User: Which part of the target, enamine deaminase RidA from Sphingobium sp. SCG-1, does this nanobody cover, and through which loops? These are the starting sequences.
Target, RidA: MVVHGERLAAAGLTLPLSQAVEANGFVFVSGQLGFLEGRLVDGGIREQTQVAIDNIQAALCEHNLSLRDVVRVGIWLKSPHDFPVFNEVYAKHFGPRFPARATVVSDLMLEDAVVEIDAIAARPQ
Starting nanobody: QVQLVESGGALVQPGGSLRLSCAASGFIFNIYLLRWYRQAPGKEREWVAGMYALSGYASYEDSVKGRFTISRDDARNTVYLQMNSLKPEDTAVYYCNVKGSNEYWGQGTQVTVSS

In silico complex, binder last:
């Protein structure tokens, strides 16, 4: 089992998680927030979605995979009002053959976060 | 093999501008992050600016925000740092960094801001 990840620096805590775990030809990417260099990026749903997707790509690159290998995503949105803008940004990176997806409204563990995205990728062959 | 070569460092007066370049030779696989760091004498290396390769989203350390701009030219395989309104505290060796399947560092280029 191959584990890749960067530790979160928020509040001086190391969270008990890996950024990604590979098992049996699948890579499971932990939920990503719009974090860059240990802090939440400025802006709302558009900016945070873009950076969360960038972080999924970064985790997949560590496993020599890309967004096109993603077969499943989970999405947590703070507000249903953000759904259209979320989808606009999301579609640029995951189309035209979209992975399976679940999207729900939920509070998030970080107060100013408006989106969290996880992913499962399948290694070809 | 793969080398990153910075250029553009110089001695400049406060308030001046410089453009740093970082040219990559060879192929770097699965690039996802482009960054600039700096190291002043007697201090630890610190992050200055970064850009995601996928989106082009850029972010900056607070003290340089609004003064420095990271950019890239894919045709020339080059990353830039435009530095405006330079201050003496910007004096440092500047390093480019590229992260993908591996992490690569340049040799650094000296920027000196003094009156």
């Amino acid at each position: 089992m191959v584990v890749h990840g960067e530790r979160l620096a928020a509040a001086g805590l190391t969270l008990p998680l890996s950024q990604a775990v590979e098992a049996n030809g699948f890579v499971f990417v932990s939920g990503q927030l719009g974090f860059l260099e240990g802090r939440l990026v400025d802006g709302g749903i558009r900016e945070q979605t873009q950076v969360a997707i960038d972080n999924i790509q970064a985790a997949l690159c560590e496993h020599n995979l890309s967004l096109r290998d993603v077969v499943r995503v989970g999405i947590w949105l703070k507000s249903p009002h953000d759904f259209p803008v979320f989808n606009e940004v999301y579609a640029k990176h995951f189309g035209p053959r979209f992975p399976a997806r679940a999207t729900v409204v939920s509070d998030l563990m970080l107060e100013d976060a408006v989106v969290e995205i996880d992913a499962i990728a399948a290694r070809p062959q | 093999q793969v080398q990153l070569v910075e250029s553009g460092g110089a001695l400049v007066q406060p308030g001046g501008s410089l453009r740093l370049s970082c040219a990559a030779s060879g192929f770097i696989f699965n690039i996802y992050l482009l960054r600039w760091y700096r190291q002043a004498p007697g201090k630890e290396r610190e992050w200055v600016a970064g850009m995601y390769a996928l989106s082009g989203y850029a972010s900056y350390e607070d003290s340089v925000k609004g003064r420095f701009t990271i950019s890239r030219d894919d045709a020339r395989n080059t990353v830039y740092l435009q530095m405006n309104s330079l201050k003496p505290e910007d004096t440092a060796v500047y390093y480019c960094n590229v992260k993908g399947s591996n992490e690569y560092w340049g040799q650094g280029t000296q920027v000196t801001v003094s009156s």

Model: It covers one face of a helix running from Gln50 to Glu62 on the target, together with the loop beside it that holds Leu36, Glu37, Arg39 and Val41, and Asn64 just past the helix end. The surface is mixed: greasy spots such as Leu36, Val41, Val51 and Ile53 lie among charged residues such as Asp54, Glu62 and Arg39. In the starting design, the second binding loop (CDR2) lies along the helix and the neighboring loop, while CDR1 and CDR3 sit near Cys61, Glu62 and Asn64. Everything here, structures and verdicts alike, comes from computation; no affinity has been measured. Numbering simply counts along each chain, not by an antibody scheme.

User: Take the starting design as the baseline. What do Phe29Ser + Leu34Met do, both in CDR1?

Model: Together they are predicted to be helpful, and both carry forward into the baseline. Neither the old nor the new side chains have a steady contact with the target, so the contacts don't explain the gain. Any benefit may come from within the nanobody, and the pair can't be split into separate contributions.

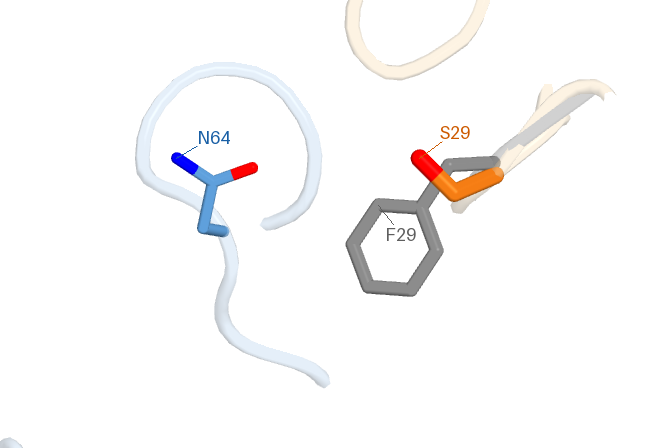
Close-up of Phe29Ser on the binder, with the old side chain in gray, the new one in orange and the target's Asn64 in blue. Dashes in these pictures mark polar contacts in a single prediction; the text follows the consensus of the predictions, so the two can differ.

User: Next, Tyr32Gly, also in CDR1. How does removing that whole side chain turn out?

Model: Predicted binding is stronger, so Gly32 joins the baseline. Tyr32 lies against the target's Ala58, Cys61 and Glu62 and hydrogen-bonds to Glu62; Gly32 keeps only a light touch on Ala58 and Cys61. Meanwhile the binder's Lys99 settles against Glu62, and its Tyr52 gains contact with Val51 and Asn55. One plausible reading is that the smaller residue makes room for Lys99, whose positive charge suits the acidic Glu62.

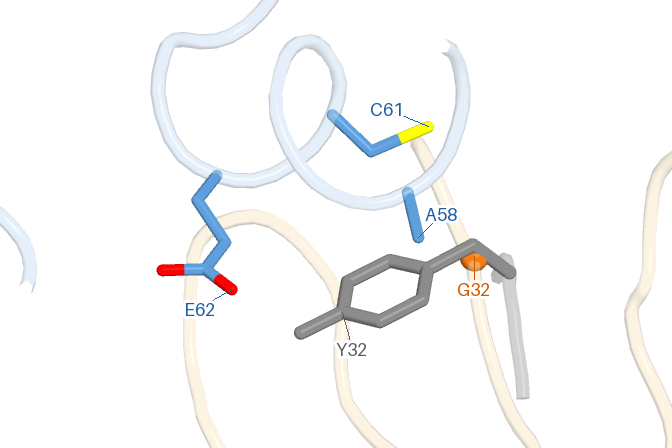
Close-up of Tyr32Gly, with the target's Ala58, Cys61 and Glu62.

User: In CDR3, what about Gly100Arg?

Model: This replacement is computed to be strongly unfavorable, and the baseline stays as it is. Gly100 sits lightly beside the target's Cys61 and Glu62, whereas the model can't place Arg100 with any confidence. Arginine's charge could suit Glu62, so its size is the likelier problem at a spot where glycine fits closely.

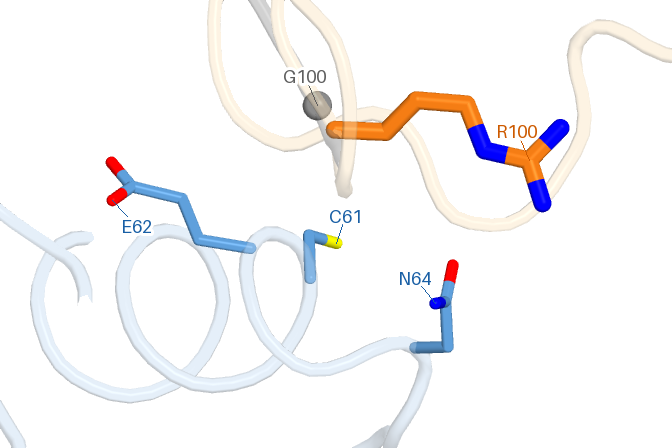
Close-up of Gly100Arg, with the target's Cys61, Glu62 and Asn64.

User: Back in CDR1, how does Asn30Thr fare?

Model: It is predicted to be harmful, so Asn30 remains. Asn30 rests on the target's Cys61 and both touches and hydrogen-bonds to Asn64; Thr30 keeps only the Cys61 contact. Losing that polar link may contribute, but a salt bridge between the binder's Lys65 and the target's Asp42 also disappears, while Leu54 picks up a contact with Asp54.

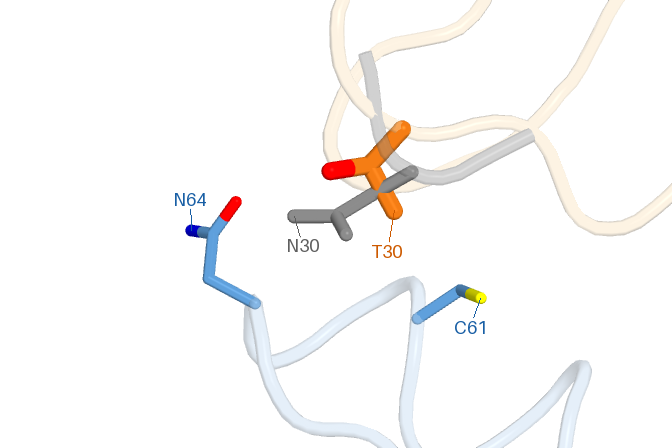
Close-up of Asn30Thr, with the target's Cys61 and Asn64.

User: Now CDR2. What happens with Leu54Gly?

Model: Predicted binding is far weaker, and Leu54 stays. The leucine nestles among the target's Ile53, Gln57, Leu67 and His93, and glycine leaves just a faint contact with Gln57. Nearby, the binder's Tyr52 loses Val51 and Ser55 loses its backbone hydrogen bond to Asp54. Glycine has no side chain to fill the greasy space, which probably accounts for much of the loss.

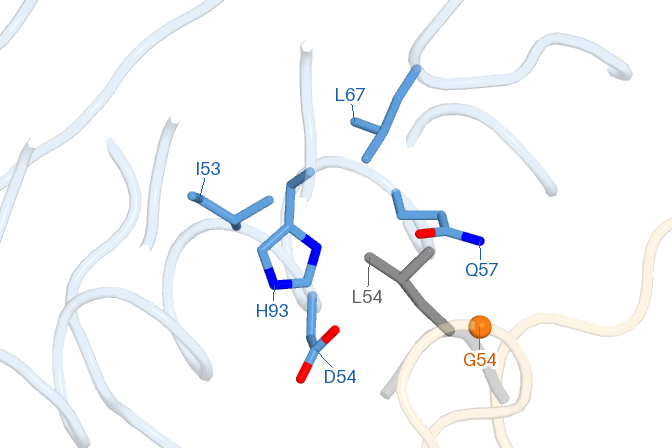
Close-up of Leu54Gly, with the target's Ile53, Asp54, Gln57, Leu67 and His93.

User: And Glu103Val, toward the end of CDR3?

Model: It looks harmless, with no clear change in either direction, so it isn't adopted. Neither Glu103 nor Val103 makes a steady contact with the target. That fits a position outside the working interface, where swapping a charge for a greasy side chain matters little.

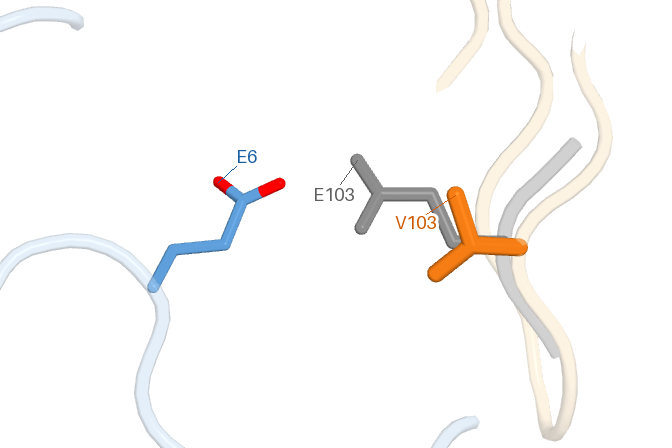
Close-up of Glu103Val, with the target's Glu6.

User: Ser55 neighbors Leu54 in CDR2. What does Ser55Arg do?

Model: It is predicted to be severely harmful, and the baseline keeps Ser55. The serine sits against the target's Gln50 and hydrogen-bonds to Asp54 through both its backbone and its side chain. Arg55 has no reliable position in the model. Since a positive charge should be welcome near Asp54, bulk again seems the likelier obstacle.

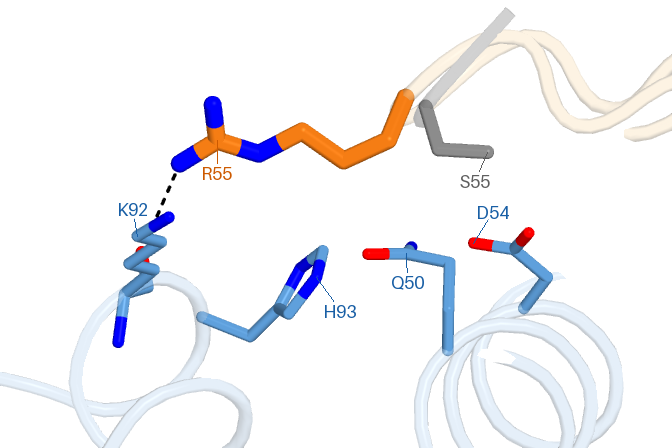
Close-up of Ser55Arg, with the target's Gln50, Asp54, Lys92 and His93.

User: Tyr52Phe removes just one hydroxyl from CDR2. What is the verdict?

Model: The replacement is computed to be favorable, and Phe52 enters the baseline. Tyr52 touches the target's Leu36, Val51, Asp54 and Asn55 and hydrogen-bonds to Asn55. Phe52 gives up that bond but keeps all four contacts, and the binder's Leu54 now also reaches Asp54. Perhaps the ring does most of the work here, and burying the hydroxyl costs more than its hydrogen bond returns.

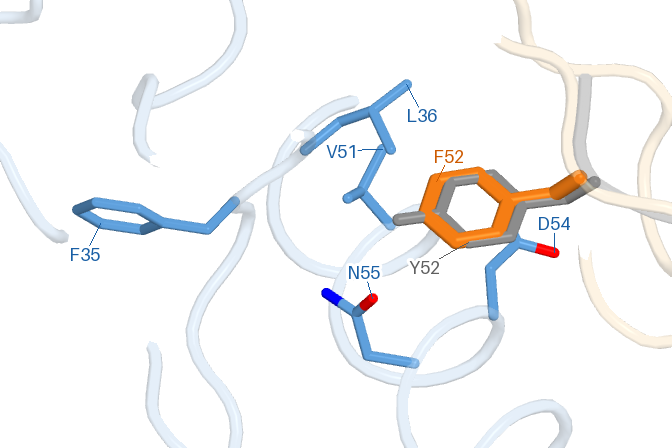
Close-up of Tyr52Phe, with the target's Phe35, Leu36, Val51, Asp54 and Asn55.

User: What about a CDR3 pair, Lys99Leu + Gly100Ser?

Model: Predicted binding is about as strong as before, so the baseline is unchanged. Lys99 lies along the target's Glu62 and forms a salt bridge with it; Leu99 keeps the contact without the charge pairing. Ser100 touches Cys61 and Glu62 as lightly as Gly100 did. Hydrogen bonds from the binder's Asn30 and Ser101 to Asn64 also vanish. Leucine's greasy contact may offset some of these losses, though the pair can't be untangled here.

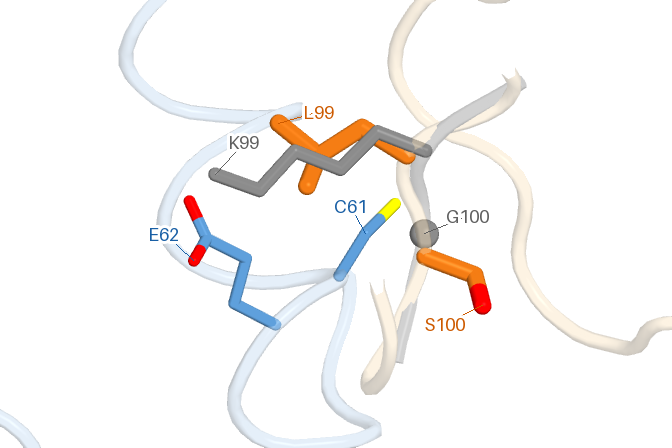
Close-up of Lys99Leu + Gly100Ser, with the target's Cys61 and Glu62.

User: And the CDR2 pair Leu54Gln + Tyr57Ile?

Model: Together they are predicted to be greatly harmful, and neither is kept. Leu54 contacts the target's Ile53, Asp54, Gln57, Leu67 and His93, but Gln54 retains only Gln57. Tyr57 lies on Val41 and Val51, while Ile57 lies on Gln50 and Val51. The binder's Ser55 also loses its contact with Gln50 and its backbone bond to Asp54, though Trp47 gains Arg39. Polar glutamine is a poor stand-in for leucine in a greasy niche, but the share due to each replacement is unknown.

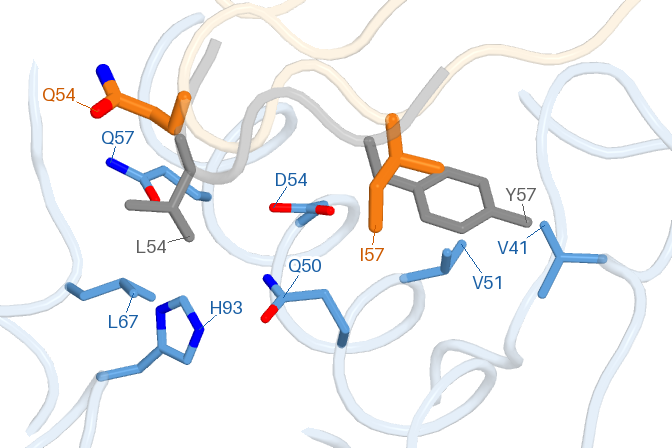
Close-up of Leu54Gln + Tyr57Ile, with the target's Val41, Gln50, Val51, Asp54, Gln57, Leu67 and His93.

User: At the far end of CDR2, how does Ser59Asn do?

Model: It is predicted to be helpful, and Asn59 is carried forward. Its own contacts hardly advertise this: Ser59 sits against the target's Leu36, while Asn59 only grazes Leu36 and Arg39. The visible gains are next door, where the binder's Trp47 reaches Arg39 and Tyr57 reaches Leu36. Those neighbors may explain the improvement, but the link is uncertain.

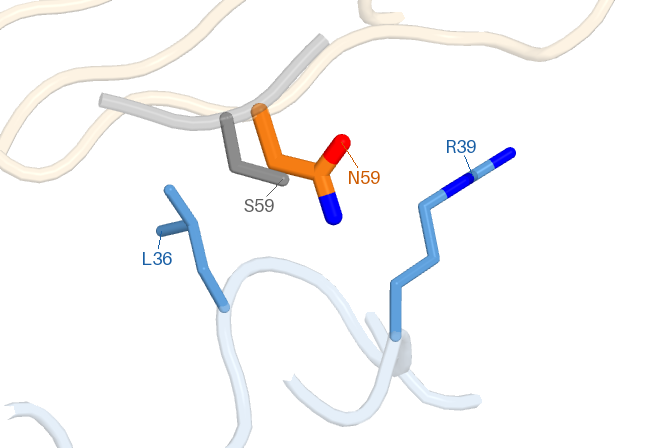
Close-up of Ser59Asn, with the target's Leu36 and Arg39.

User: What if two arginines come in at once, Asn30Arg in CDR1 + Ser101Arg in CDR3?

Model: The pair is computed to be unfavorable, so both original residues stay. Arg30 actually touches more of the target, namely Cys61, Asn64 and Leu65, and its side chain hydrogen-bonds to both the backbone and side chain of Asn64. Arg101 keeps a backbone-to-backbone bond with Cys61 but trades Ser101's hydrogen bond to Asn64 for simple contact. The binder's Tyr37 also gains a hydrogen bond to the target's Glu37. Against these gains, Arg30 lies near the target's Arg68, and repulsion between like charges may be part of the cost.

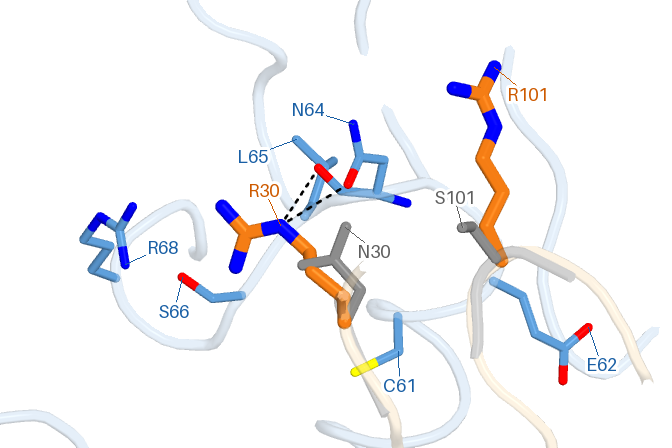
Close-up of Asn30Arg + Ser101Arg, with the target's Cys61, Glu62, Asn64, Leu65, Ser66 and Arg68.

User: And Ser101Gly alone?

Model: That one is predicted to be harmless but no improvement, so Ser101 remains. Gly101 loses the serine's hydrogen bond to the target's Asn64 yet keeps the backbone-to-backbone bond with Cys61. The side chain's bond therefore seems to add little in this setting.

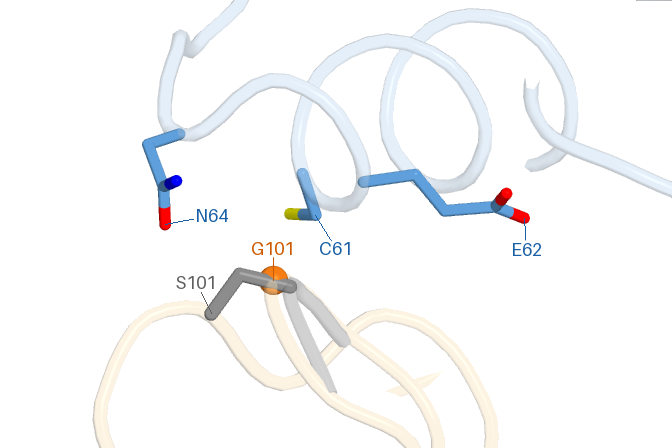
Close-up of Ser101Gly, with the target's Cys61, Glu62 and Asn64.

User: Returning to Gly100, what does an aromatic residue do there, as Gly100Tyr?

Model: Predicted binding is much weaker, and Gly100 stays. Tyr100 forms a hydrogen bond to the target's Asn64, where Gly100 had only light contact with Cys61 and Glu62. Elsewhere the binder's Leu33 and Asn59 gain Leu36, and its Tyr37 bonds to the target's Glu37. But Asn30 loses its bond to Asn64, and Ser101 loses its bonds to both Cys61 and Asn64. The bulky ring probably disturbs how this part of CDR3 sits.

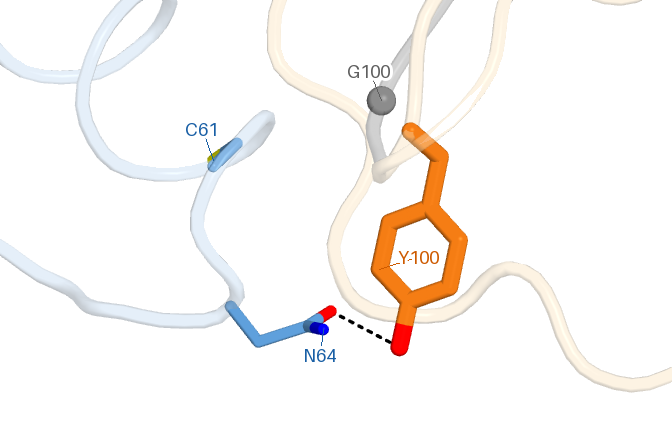
Close-up of Gly100Tyr, with the target's Cys61 and Asn64.

User: Gly100Arg was tried on an earlier baseline. What does it do on the current one?

Model: It is again predicted to be strongly harmful, and is again left out. This time Arg100 has a modelled position and hydrogen-bonds to the target's Asn64, replacing glycine's light touch on Cys61 and Glu62. The binder's Leu33 gains Leu36, but Asn30 loses its own bond to Asn64. A new polar bond doesn't rescue the design, which is consistent with size being the difficulty.

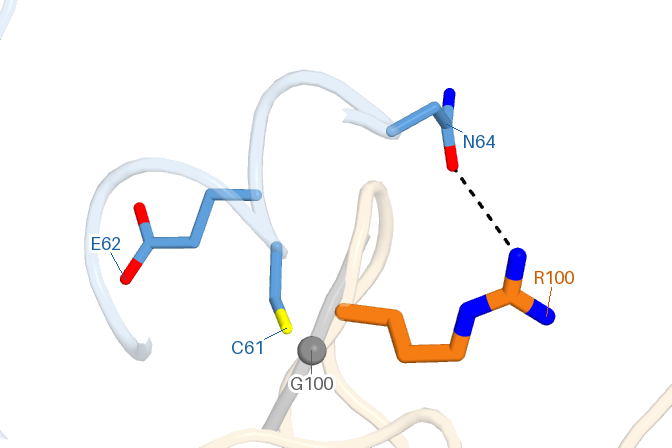
Close-up of Gly100Arg on the later baseline, with the target's Cys61, Glu62 and Asn64.

User: How about Phe52Leu + Asn59Glu, both in CDR2?

Model: Computed together, they are unfavorable, so Phe52 and Asn59 stay. Phe52 spans the target's Leu36, Val51, Asp54 and Asn55, while Leu52 reaches only Leu36 and Asp54. Glu59 makes fuller contact with Leu36 and Arg39 than Asn59 did, but the binder's Trp47 loses Arg39. Leucine's smaller, non-aromatic side chain may cover the helix less well, although the blame can't be divided between the two.

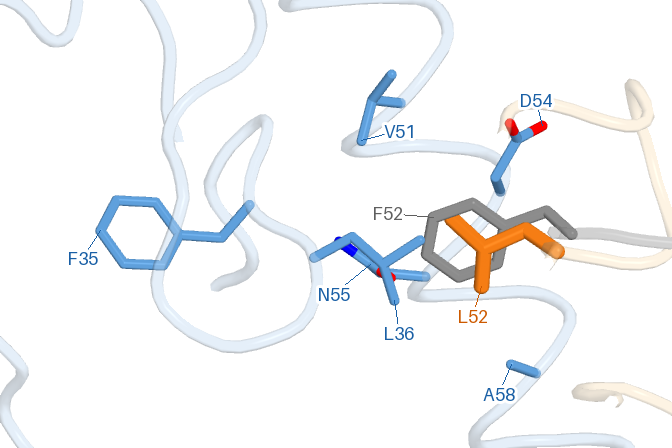
Close-up of Phe52Leu, with the target's Phe35, Leu36, Val51, Asp54, Asn55 and Ala58.

User: What does Lys99Met do in CDR3?

Model: It makes no clear difference to predicted binding, and Lys99 stays in the baseline. Met99 still lies against the target's Glu62 but drops the salt bridge, and the binder's Asn30 gains contact with Asn64. Contact from a long side chain may matter about as much here as the charge.

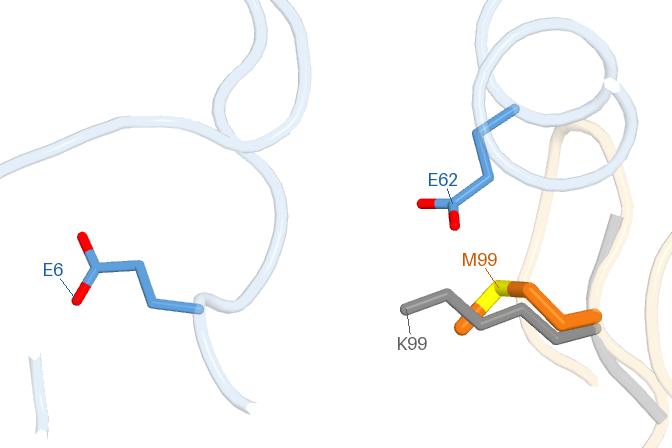
Close-up of Lys99Met, with the target's Glu6 and Glu62.

User: And Tyr57Lys in CDR2?

Model: It is predicted to be harmful, and Tyr57 is retained. The tyrosine covers the target's Leu36, Val41 and Val51; Lys57 touches Gln50 and Val51 instead, while the binder's Asn59 gains firmer contact with Leu36. A charged side chain is probably a poor match for that greasy patch.

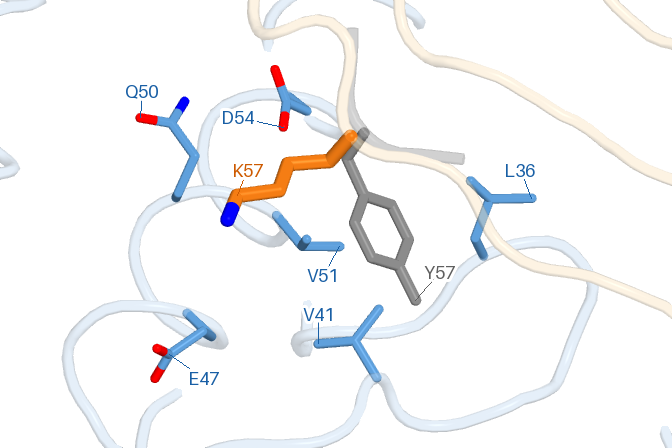
Close-up of Tyr57Lys, with the target's Leu36, Val41, Glu47, Gln50, Val51 and Asp54.

User: So which design ends up best?

Model: The best is the baseline as it now stands, the starting nanobody with Phe29Ser, Tyr32Gly, Leu34Met, Tyr52Phe and Ser59Asn. Its predicted binding is far stronger than the starting design's.
Final nanobody: QVQLVESGGALVQPGGSLRLSCAASGFISNIGLMRWYRQAPGKEREWVAGMFALSGYANYEDSVKGRFTISRDDARNTVYLQMNSLKPEDTAVYYCNVKGSNEYWGQGTQVTVSS

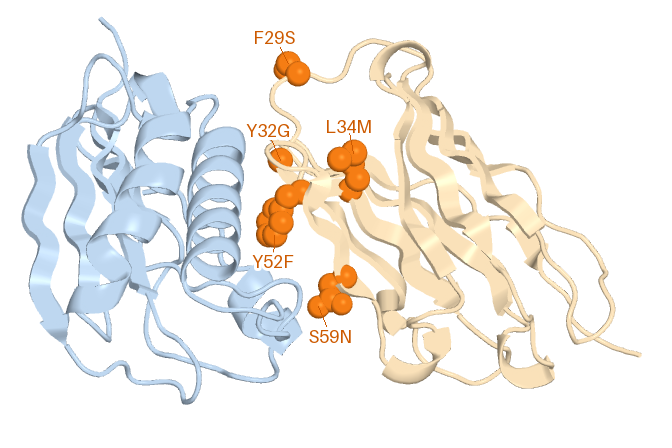
The whole final complex, with the target in pale blue, the binder in pale orange and the side chains that differ from the start as orange spheres.

User: What, then, does this target want from a binder?

Model: The predictions favor a CDR2 that lays greasy and aromatic side chains along the helix and its neighboring loop. Position 54 wants leucine, set among Ile53, Gln57 and His93; glycine fails there, and glutamine fails in a pair. Position 52 favors phenylalanine over tyrosine, and probably over leucine, which was tried only alongside another replacement. Position 57 favors tyrosine over lysine against Leu36, Val41 and Val51. Between them, position 55 wants a small serine bonded to Asp54, not an arginine.

Around Cys61, Glu62 and Asn64, compactness matters more. Position 100 favors glycine: arginine and tyrosine are both costly even when they bond to Asn64, while serine is tolerated in a pair. Glycine also improves on tyrosine at position 32. Asparagine suits position 30 better than threonine, and probably better than arginine, which was tested only in a pair and lies near Arg68. Position 99 is forgiving: lysine can pair with Glu62, but methionine does about as well, as does leucine in a pair. At 101, serine and glycine are nearly interchangeable.

Asparagine at 59 helps for reasons the contacts only hint at, and the gain from serine at 29 with methionine at 34 remains unexplained. Above all, avoid bulk at 55 and 100, and avoid giving up the greasy contact at 54: an added hydrogen bond or charge doesn't make up for a poor fit in these predictions.